The target is a MucBP domain-containing protein from Lactobacillaceae, possibly just one domain of it. The site is a stretch of strands with exposed aliphatic and acidic side chains, together with the neighbouring loops, and the binder is a nanobody (VHH).

Target sequence: MEKGSVDVIYVDEHGNVLPGGDLTVVKDNVPVGESYSTTQKDFAGYTFVRMGTGSADVSGKVTPGTQHVIYVYSKNLDPVPEIKRGTVTVVYVDE

Starting nanobody: QVQLQESGGGLVQAGGSLRLSCAASGTIRRNLPRGWYRQAPGKERELVAGIETDGSILYADSVKGRFTISRDNAKNTVYLQMNSLKPEDTAVYYCAVTFGFGRDDGPRYGYWGQGTQVTVSS

Backbone model:
């Protein structure tokens, strides 16, 4: 019987797992073709921006091996107290 | 929240040895590949050594025969024994628990430590 697994992680733009976004097992060694789904999460101070490179679909069918569903978040920009050192090319960057 | 913490870096003379440790502060619910990367000033981060999920071990060619990776599952710790150190080994060494080693482009998704400096003097 061919089997597959699915997990999900929630990371910042550098690829590091966010607090509260620890890897979670969605399907563990189940028959290929079984349906799976994952849920986007909210992280205080972060905004969802995209799925990670090579991420599996947020929902779909289990395939052989391990599928990784990867949600990527950008840290929200706080206003920086006055940019005054002559380096003001970019003050805020949205993702 | 699982965090990785490296220790054991420092200054050592060429030909010397150091042992790096990487302890995880909690349980990662997947048996993921674990290993060490390094980044020297002005260079790309590169794989040094890794232990895959099946237990197979990978080393960069530049460290084969000199470095040994191991793990202690009871302590949730991965080690890098570095012998016959050369000035070219000078770098920040990062512990990582990520999806696979030697893969392409982009960030390695997973858990990364903050890094520990290794400096090898002539």
């Amino acid at each position: 019987m061919e089997k597959g697994s699915v997990d999900v992680i929630y990371v910042d733009e550098h690829g590091n797992v966010l607090p509260g976004g620890d890897l979670t097992v969605v399907k563990d060694n189940v028959p290929v073709g079984e349906s799976y789904s994952t849920t986007q999460k909210d992280f205080a101070g972060y905004t969802f921006v995209r799925m990670g490179t090579g991420s599996a679909d947020v929902s779909g069918k289990v395939t052989p091996g391990t599928q990784h569903v990867i949600y990527v978040y950008s840290k929200n920009l706080d206003p920086v107290p006055e940019i005054k050192r002559g380096t003001v090319t970019v003050v805020y960057v949205d993702e | 929240q699982v965090q990785l913490q490296e220790s054991g870096g420092g200054l050592v003379q060429a030909g010397g040895s150091l042992r790096l440790s990487c302890a995880a502060s909690g349980t990662i619910r997947r048996n993921l590949p674990r290993g060490w990367y390094r980044q020297a000033p002005g260079k790309e981060r590169e794989l040094v050594a890794g232990i895959e999920t099946d237990g197979s071990i990978l080393y960069a060619d530049s460290v084969k025969g000199r470095f040994t990776i191991s793990r202690d599952n009871a302590k949730n710790t991965v080690y890098l024994q570095m012998n016959s150190l050369k000035p070219e080994d000078t770098a920040v060494y990062y512990c990582a628990v990520t999806f696979g080693f030697g893969r392409d482009d982009g960030p390695r998704y997973g858990y990364w430590g903050q890094g520990t400096q290794v400096t090898v003097s002539s």

All structures and effects on binding here were predicted by computer, not measured. Numbering runs sequentially along each chain and follows no antibody scheme.

The starting nanobody met the target mainly through F99, Y109, G110 and Y111 in CDR3, along with R30 and L32 in CDR1 and framework residues Q1 and W112. A script chose the mutations, applying each set to the best design so far.

Design 1, F99L/Y109D/Y111I, made the modelled interaction much weaker. In CDR3, F99 had rested on target I9, L23, H68 and I70, Y109 on V11, G15, G52 and I70, and Y111 on V17 and D22. The variant could not be placed reliably, but losing three aromatic rings and putting a carboxylate beside nonpolar residues were plausible costs.

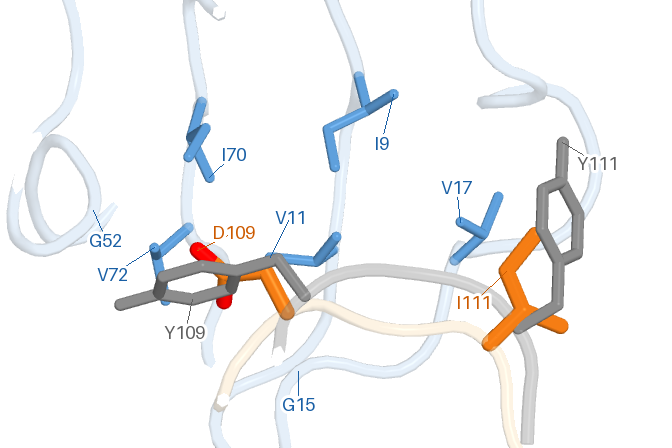
Y109D and Y111I overlaid on the earlier pose near target V11, V17 and I70, with old side chains gray, new ones orange and target residues blue. In every panel, a dashed line is a polar contact in that particular model; the text counts only contacts that most of the models share.

Design 2 carried F99N/P107G/Y109I, and the modelled interaction weakened sharply, leaving no trustworthy pose. Binder P107 had only grazed target H14. The likelier problems were a small polar asparagine facing target I9 and I70, and the removal of the Y109 ring, whose hydroxyl could hydrogen-bond to the target's T53 backbone.

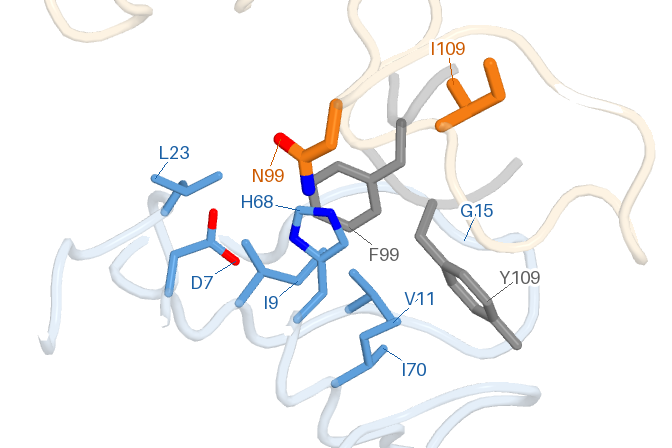
Y109I and F99N on the earlier pose, with target I9, V11, H68 and I70.

With R30N/P107H/Y111K, design 3 had a far weaker modelled interaction. Binder R30 had formed salt bridges with target D7 and D28, while binder Y111 had hydrogen-bonded to D22 and the L23 backbone. No dependable new pose emerged, but asparagine is short and neutral and could not have replaced those salt bridges.

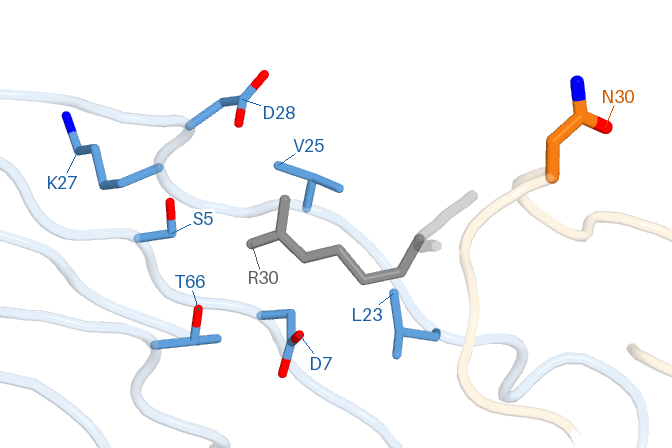
R30N on the earlier pose, near target D7, L23, V25 and D28.

Design 4, L32V/L58K/Y109F, also weakened the modelled interaction greatly, and its placement was uncertain. Binder L32 had leaned on target L23, whereas L58 in CDR2 had no consistent contact. Phenylalanine keeps the ring at 109 but lacks the hydroxyl, so the hydrogen bond to target T53 may have mattered, though the other mutations could have contributed.

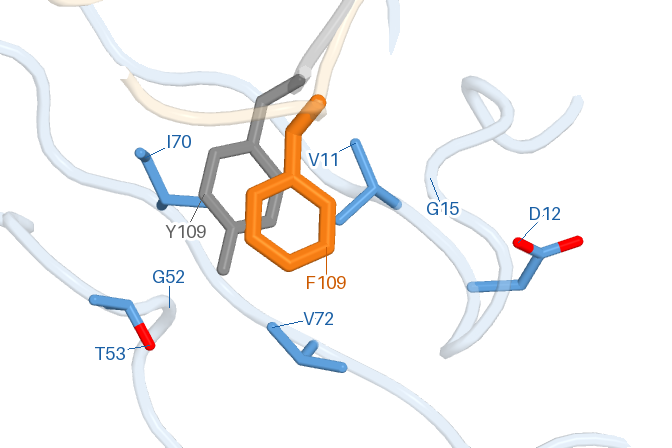
Y109F among target V11, G52, T53 and I70.

The modelled interaction for design 5, F99Y/Y109L/G110E, was much weaker. Binder G110 had made backbone-to-backbone hydrogen bonds with target G15 and V17, a close approach that may leave little room for glutamate. Without a credible pose, that effect could not be separated from the changes to both aromatics.

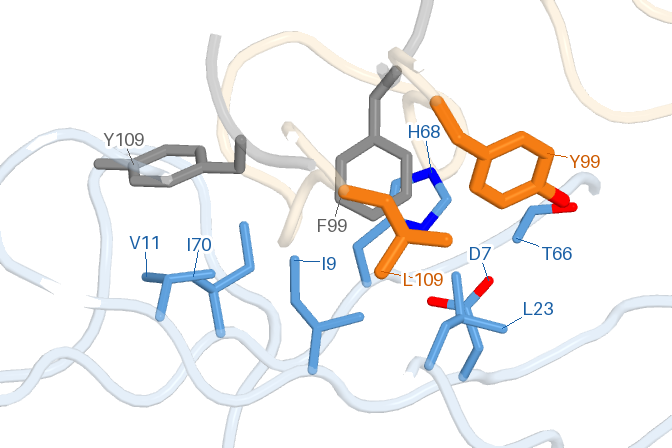
Y109L and F99Y on the earlier pose, beside target I9, V11, H68 and I70.

Design 6 combined R30V/P107H/Y109T and gave a far weaker modelled interaction. Its geometry was unresolved, but valine has no charge to offer target D7 and D28. Threonine keeps a hydroxyl at binder 109, yet is probably too short to reach target T53 as tyrosine had.

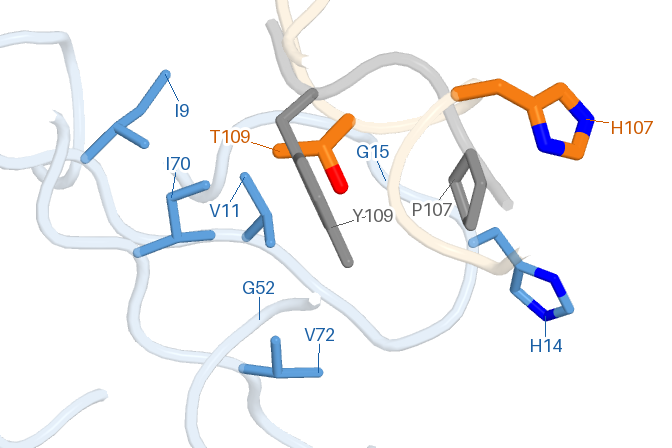
Y109T and P107H with target V11, H14, G15 and I70.

In design 7, R29M/R30F/Y109T, the modelled interaction again became much weaker, with no reliable placement. R29 in CDR1 had only brushed target L23 and V25. Phenylalanine at 30 might have imitated the way arginine lay against those residues, but not its salt bridges, and the Y109 ring was gone too.

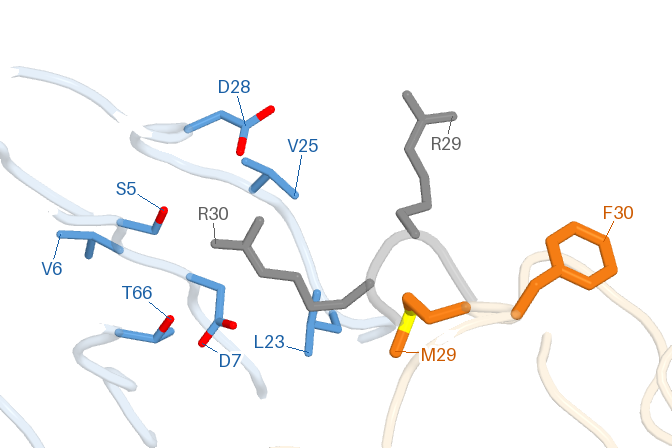
R30F and R29M on the earlier pose, near target D7, L23, V25 and D28.

Design 8, F99Q/Y109F, weakened the modelled interaction by a wide margin, so the starting nanobody remained the best design so far. New contacts could not be assigned. A polar amide facing target I9, L23 and I70, the missing hydroxyl near target T53, or both could have been responsible.

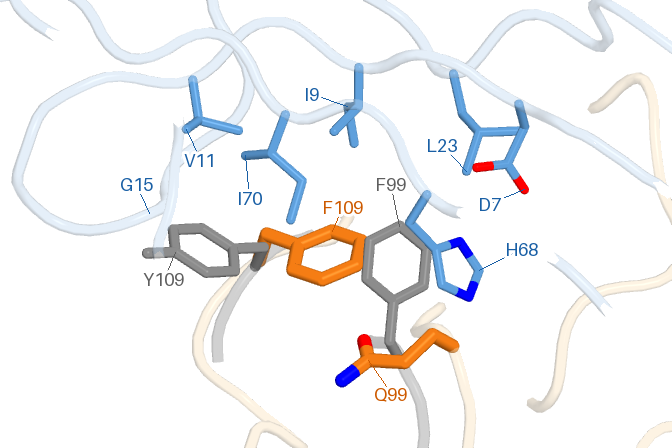
Y109F and F99Q beside target I9, V11, L23, H68 and I70.

Design 9, R29M/P107I, made the modelled interaction stronger and became the best design so far. Binder M29 settled against target V25, which arginine had hardly reached, while I107 lightly touched target E13, H14, G15 and R50. A flexible nonpolar side chain suits an exposed valine, which may explain the gain, although neither mutation was tested alone.

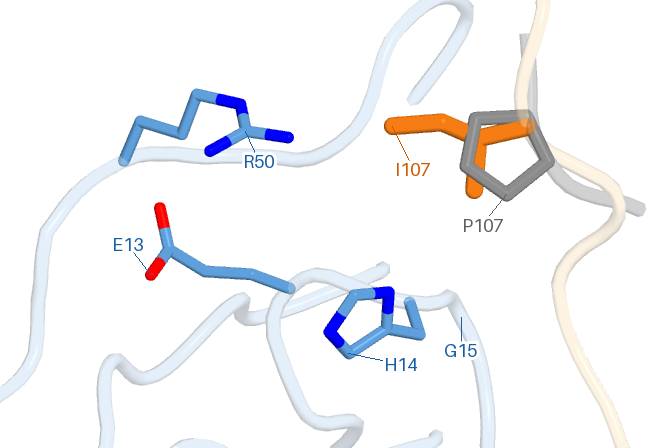
P107I near target E13, H14, G15 and R50.

Design 10 introduced F99L/I107P/R108P, and the modelled interaction strengthened again. Binder L99 kept target H68 and I70 but gave up I9 and L23, so the ring was dispensable in this setting. The restored P107 and new P108 only skimmed the target loop around G15, and binder D105 gained a hydrogen bond to target T53. Adjacent prolines may have stiffened CDR3 in a useful shape. This design, still containing M29, was carried forward.

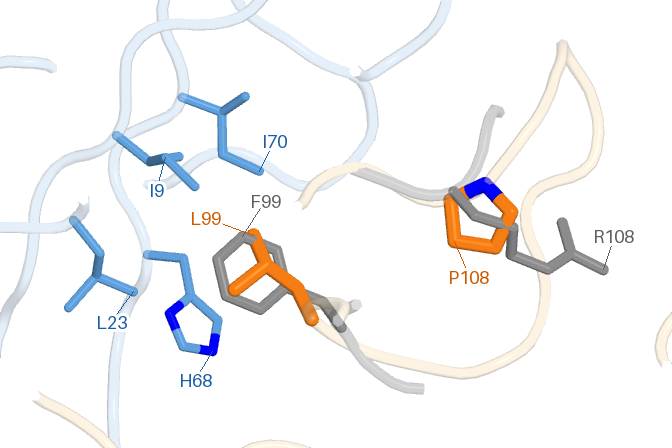
F99L and R108P, with target I9, L23, H68 and I70.

Design 11, R103I/D104G, left the modelled interaction essentially unchanged. It removed the positive charge of binder R103 from beside target R50, and neither new CDR3 residue made a lasting contact. Binder L32 regained contact with target L23, while D105 lost its hydrogen bond to T53. Gains and losses may have cancelled, and design 10 stayed the best design so far.

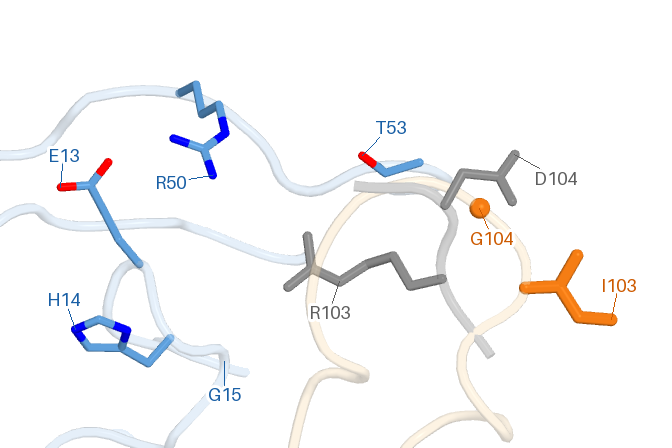
R103I and D104G, with target H14, R50 and T53.

With L99Q/G110E, design 12 had a much weaker modelled interaction and no convincing pose. Glutamine replaced the leucine lying on target H68 and I70, and glutamate added bulk and charge where the binder backbone had paired with target G15 and V17. Keeping binder R30, Y109 and Y111 was evidently not enough.

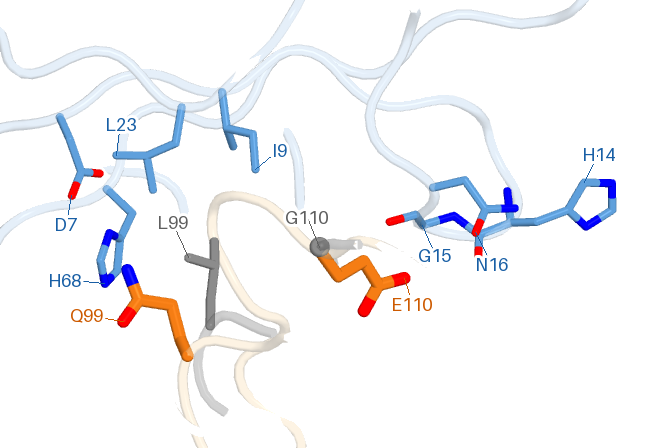
L99Q and G110E on the earlier pose, near target I9, G15, N16 and H68.

Design 13, L99N/P107Y/G110H, weakened the modelled interaction severely. Its arrangement was uncertain, but asparagine would cover target H68 and I70 poorly, and histidine could have crowded the backbone pairing at binder 110. Tyrosine at 107 also removed a proline's constraint next to target H14 and G15.

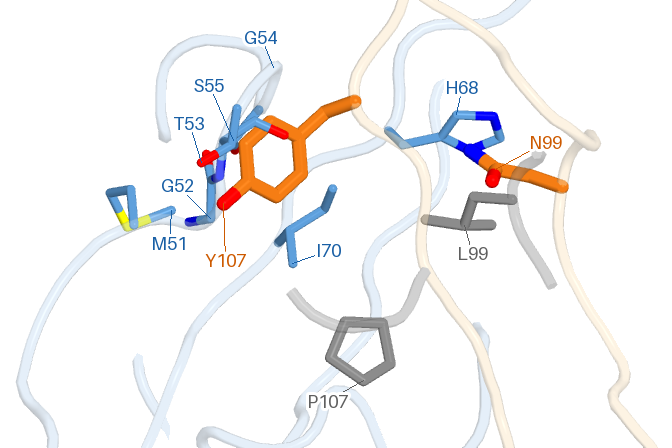
P107Y and L99N on the earlier pose, with target G52, T53, H68 and I70.

For design 14, L99Q/D105E/Y109K, the modelled interaction was far weaker, and the complex could not be predicted with confidence. Both binder residues that had hydrogen-bonded to target T53, D105 and Y109, changed along with the leucine. A flexible, charged lysine was probably a poor substitute for a flat ring against target V11, G52 and I70.

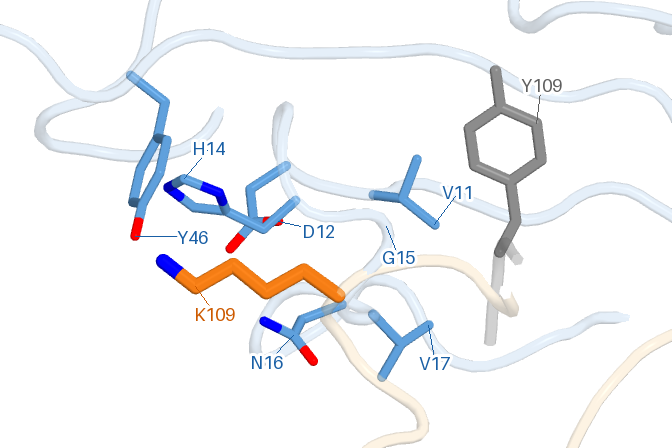
Y109K on the earlier pose, near target V11, H14, G15 and V17.

Design 15 carried L99F/D105F/G110D and came out with a much weaker modelled interaction and no dependable pose. Phenylalanine at 99 had been compatible with the starting interface, so suspicion fell on the other two mutations. The F105 side chain could not hydrogen-bond to target T53, and D110 may have disrupted the backbone pairing with target G15 and V17.

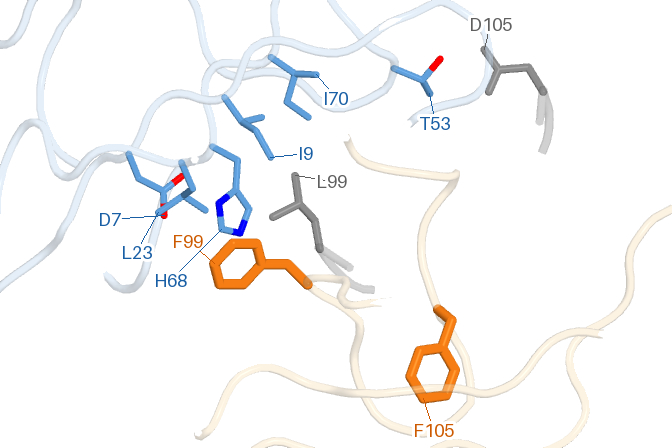
L99F and D105F on the earlier pose, with target I9, T53, H68 and I70.

Design 16, L99R/Y109W, greatly weakened the modelled interaction, leaving its contacts unknown. Arginine brought a charge to where leucine had covered target H68 and I70. Tryptophan is aromatic, but it is larger than tyrosine and holds its hydrogen-bond donor elsewhere, so it may have fitted poorly between target V11 and T53.

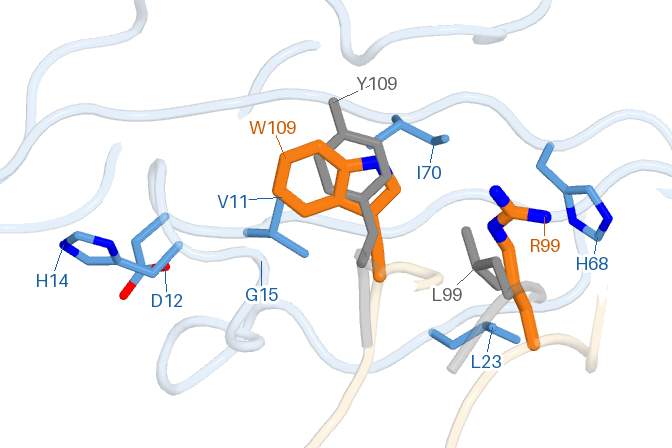
Y109W and L99R among target V11, G15, H68 and I70.

In design 17, M29R/T98V/D104G, the modelled interaction became stronger, making this the best design so far. Binder M29 had by then been only grazing target L23 and V25, and none of the three new residues held a consistent contact. Binder P107 now rested on target H14, while Q1 lost its hydrogen bond to target D22. These contacts do not clearly explain the gain; an indirect effect on CDR3 shape is possible.

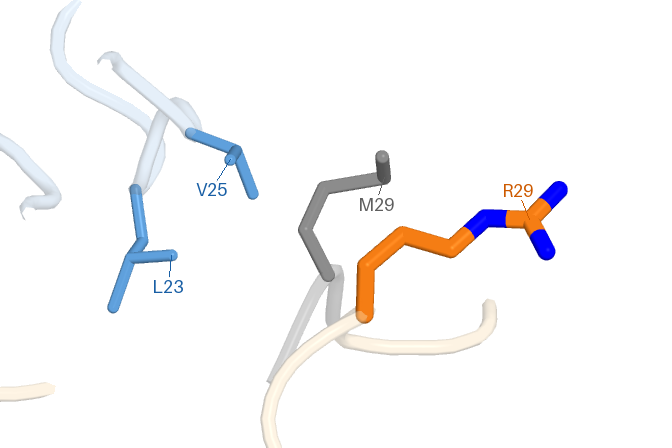
M29R with target L23 and V25.

Design 18, R30Y/L99R/G106N, made the modelled interaction far weaker and could not be positioned reliably. Tyrosine removed the charge that had paired with target D7 and D28, and arginine again replaced a nonpolar contact with target H68 and I70. Binder G106 had no stable contact, though changing it could have altered the loop.

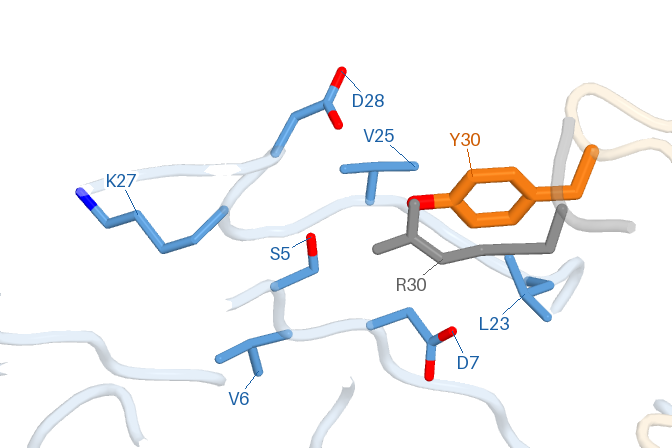
R30Y on the earlier pose, near target D7, L23, V25 and D28.

The best design overall was design 17, whose modelled interaction was far stronger than that of the starting nanobody and whose interface was predicted with confidence. Positions 29 and 107 had reverted, leaving T98V/F99L/D104G/R108P as the net mutations, all in CDR3.

Final nanobody: QVQLQESGGGLVQAGGSLRLSCAASGTIRRNLPRGWYRQAPGKERELVAGIETDGSILYADSVKGRFTISRDNAKNTVYLQMNSLKPEDTAVYYCAVVLGFGRGDGPPYGYWGQGTQVTVSS

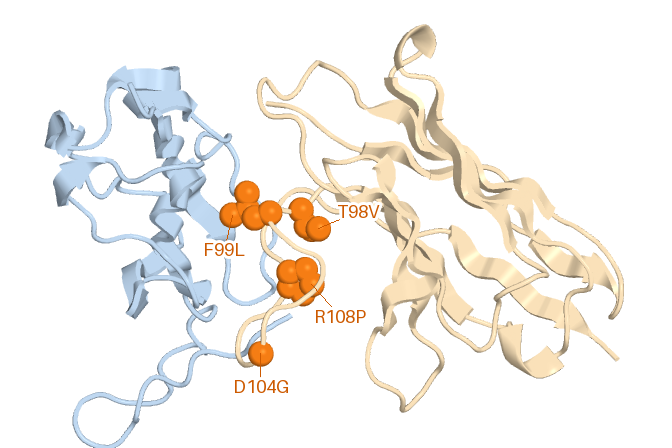
The whole final complex, with the target pale blue, the binder pale orange and the side chains that differ from the start as orange spheres.

For this target, the predictions favor a binder with tyrosine, glycine and tyrosine at 109 to 111. Y109 covers target V11 and I70 and hydrogen-bonds to the T53 backbone, G110 pairs its backbone with G15 and V17, and Y111 engages V17, D22 and L23. They also favor arginine at binder 30, opposite target D7 and D28, and a hydrophobic residue at 99, leucine or phenylalanine, against H68 and I70. Binder Q1, P107 and W112 add contacts with target G20, H14 and N16, respectively.

The predictions argue against losing the charge at 30, putting polar or charged residues at 99, replacing either tyrosine even with another aromatic at 109, or adding a side chain at 110. Those mutations always came in combinations, so each individual cost is an inference. The predicted gains came from keeping this core chemistry intact while varying the loop residues around it.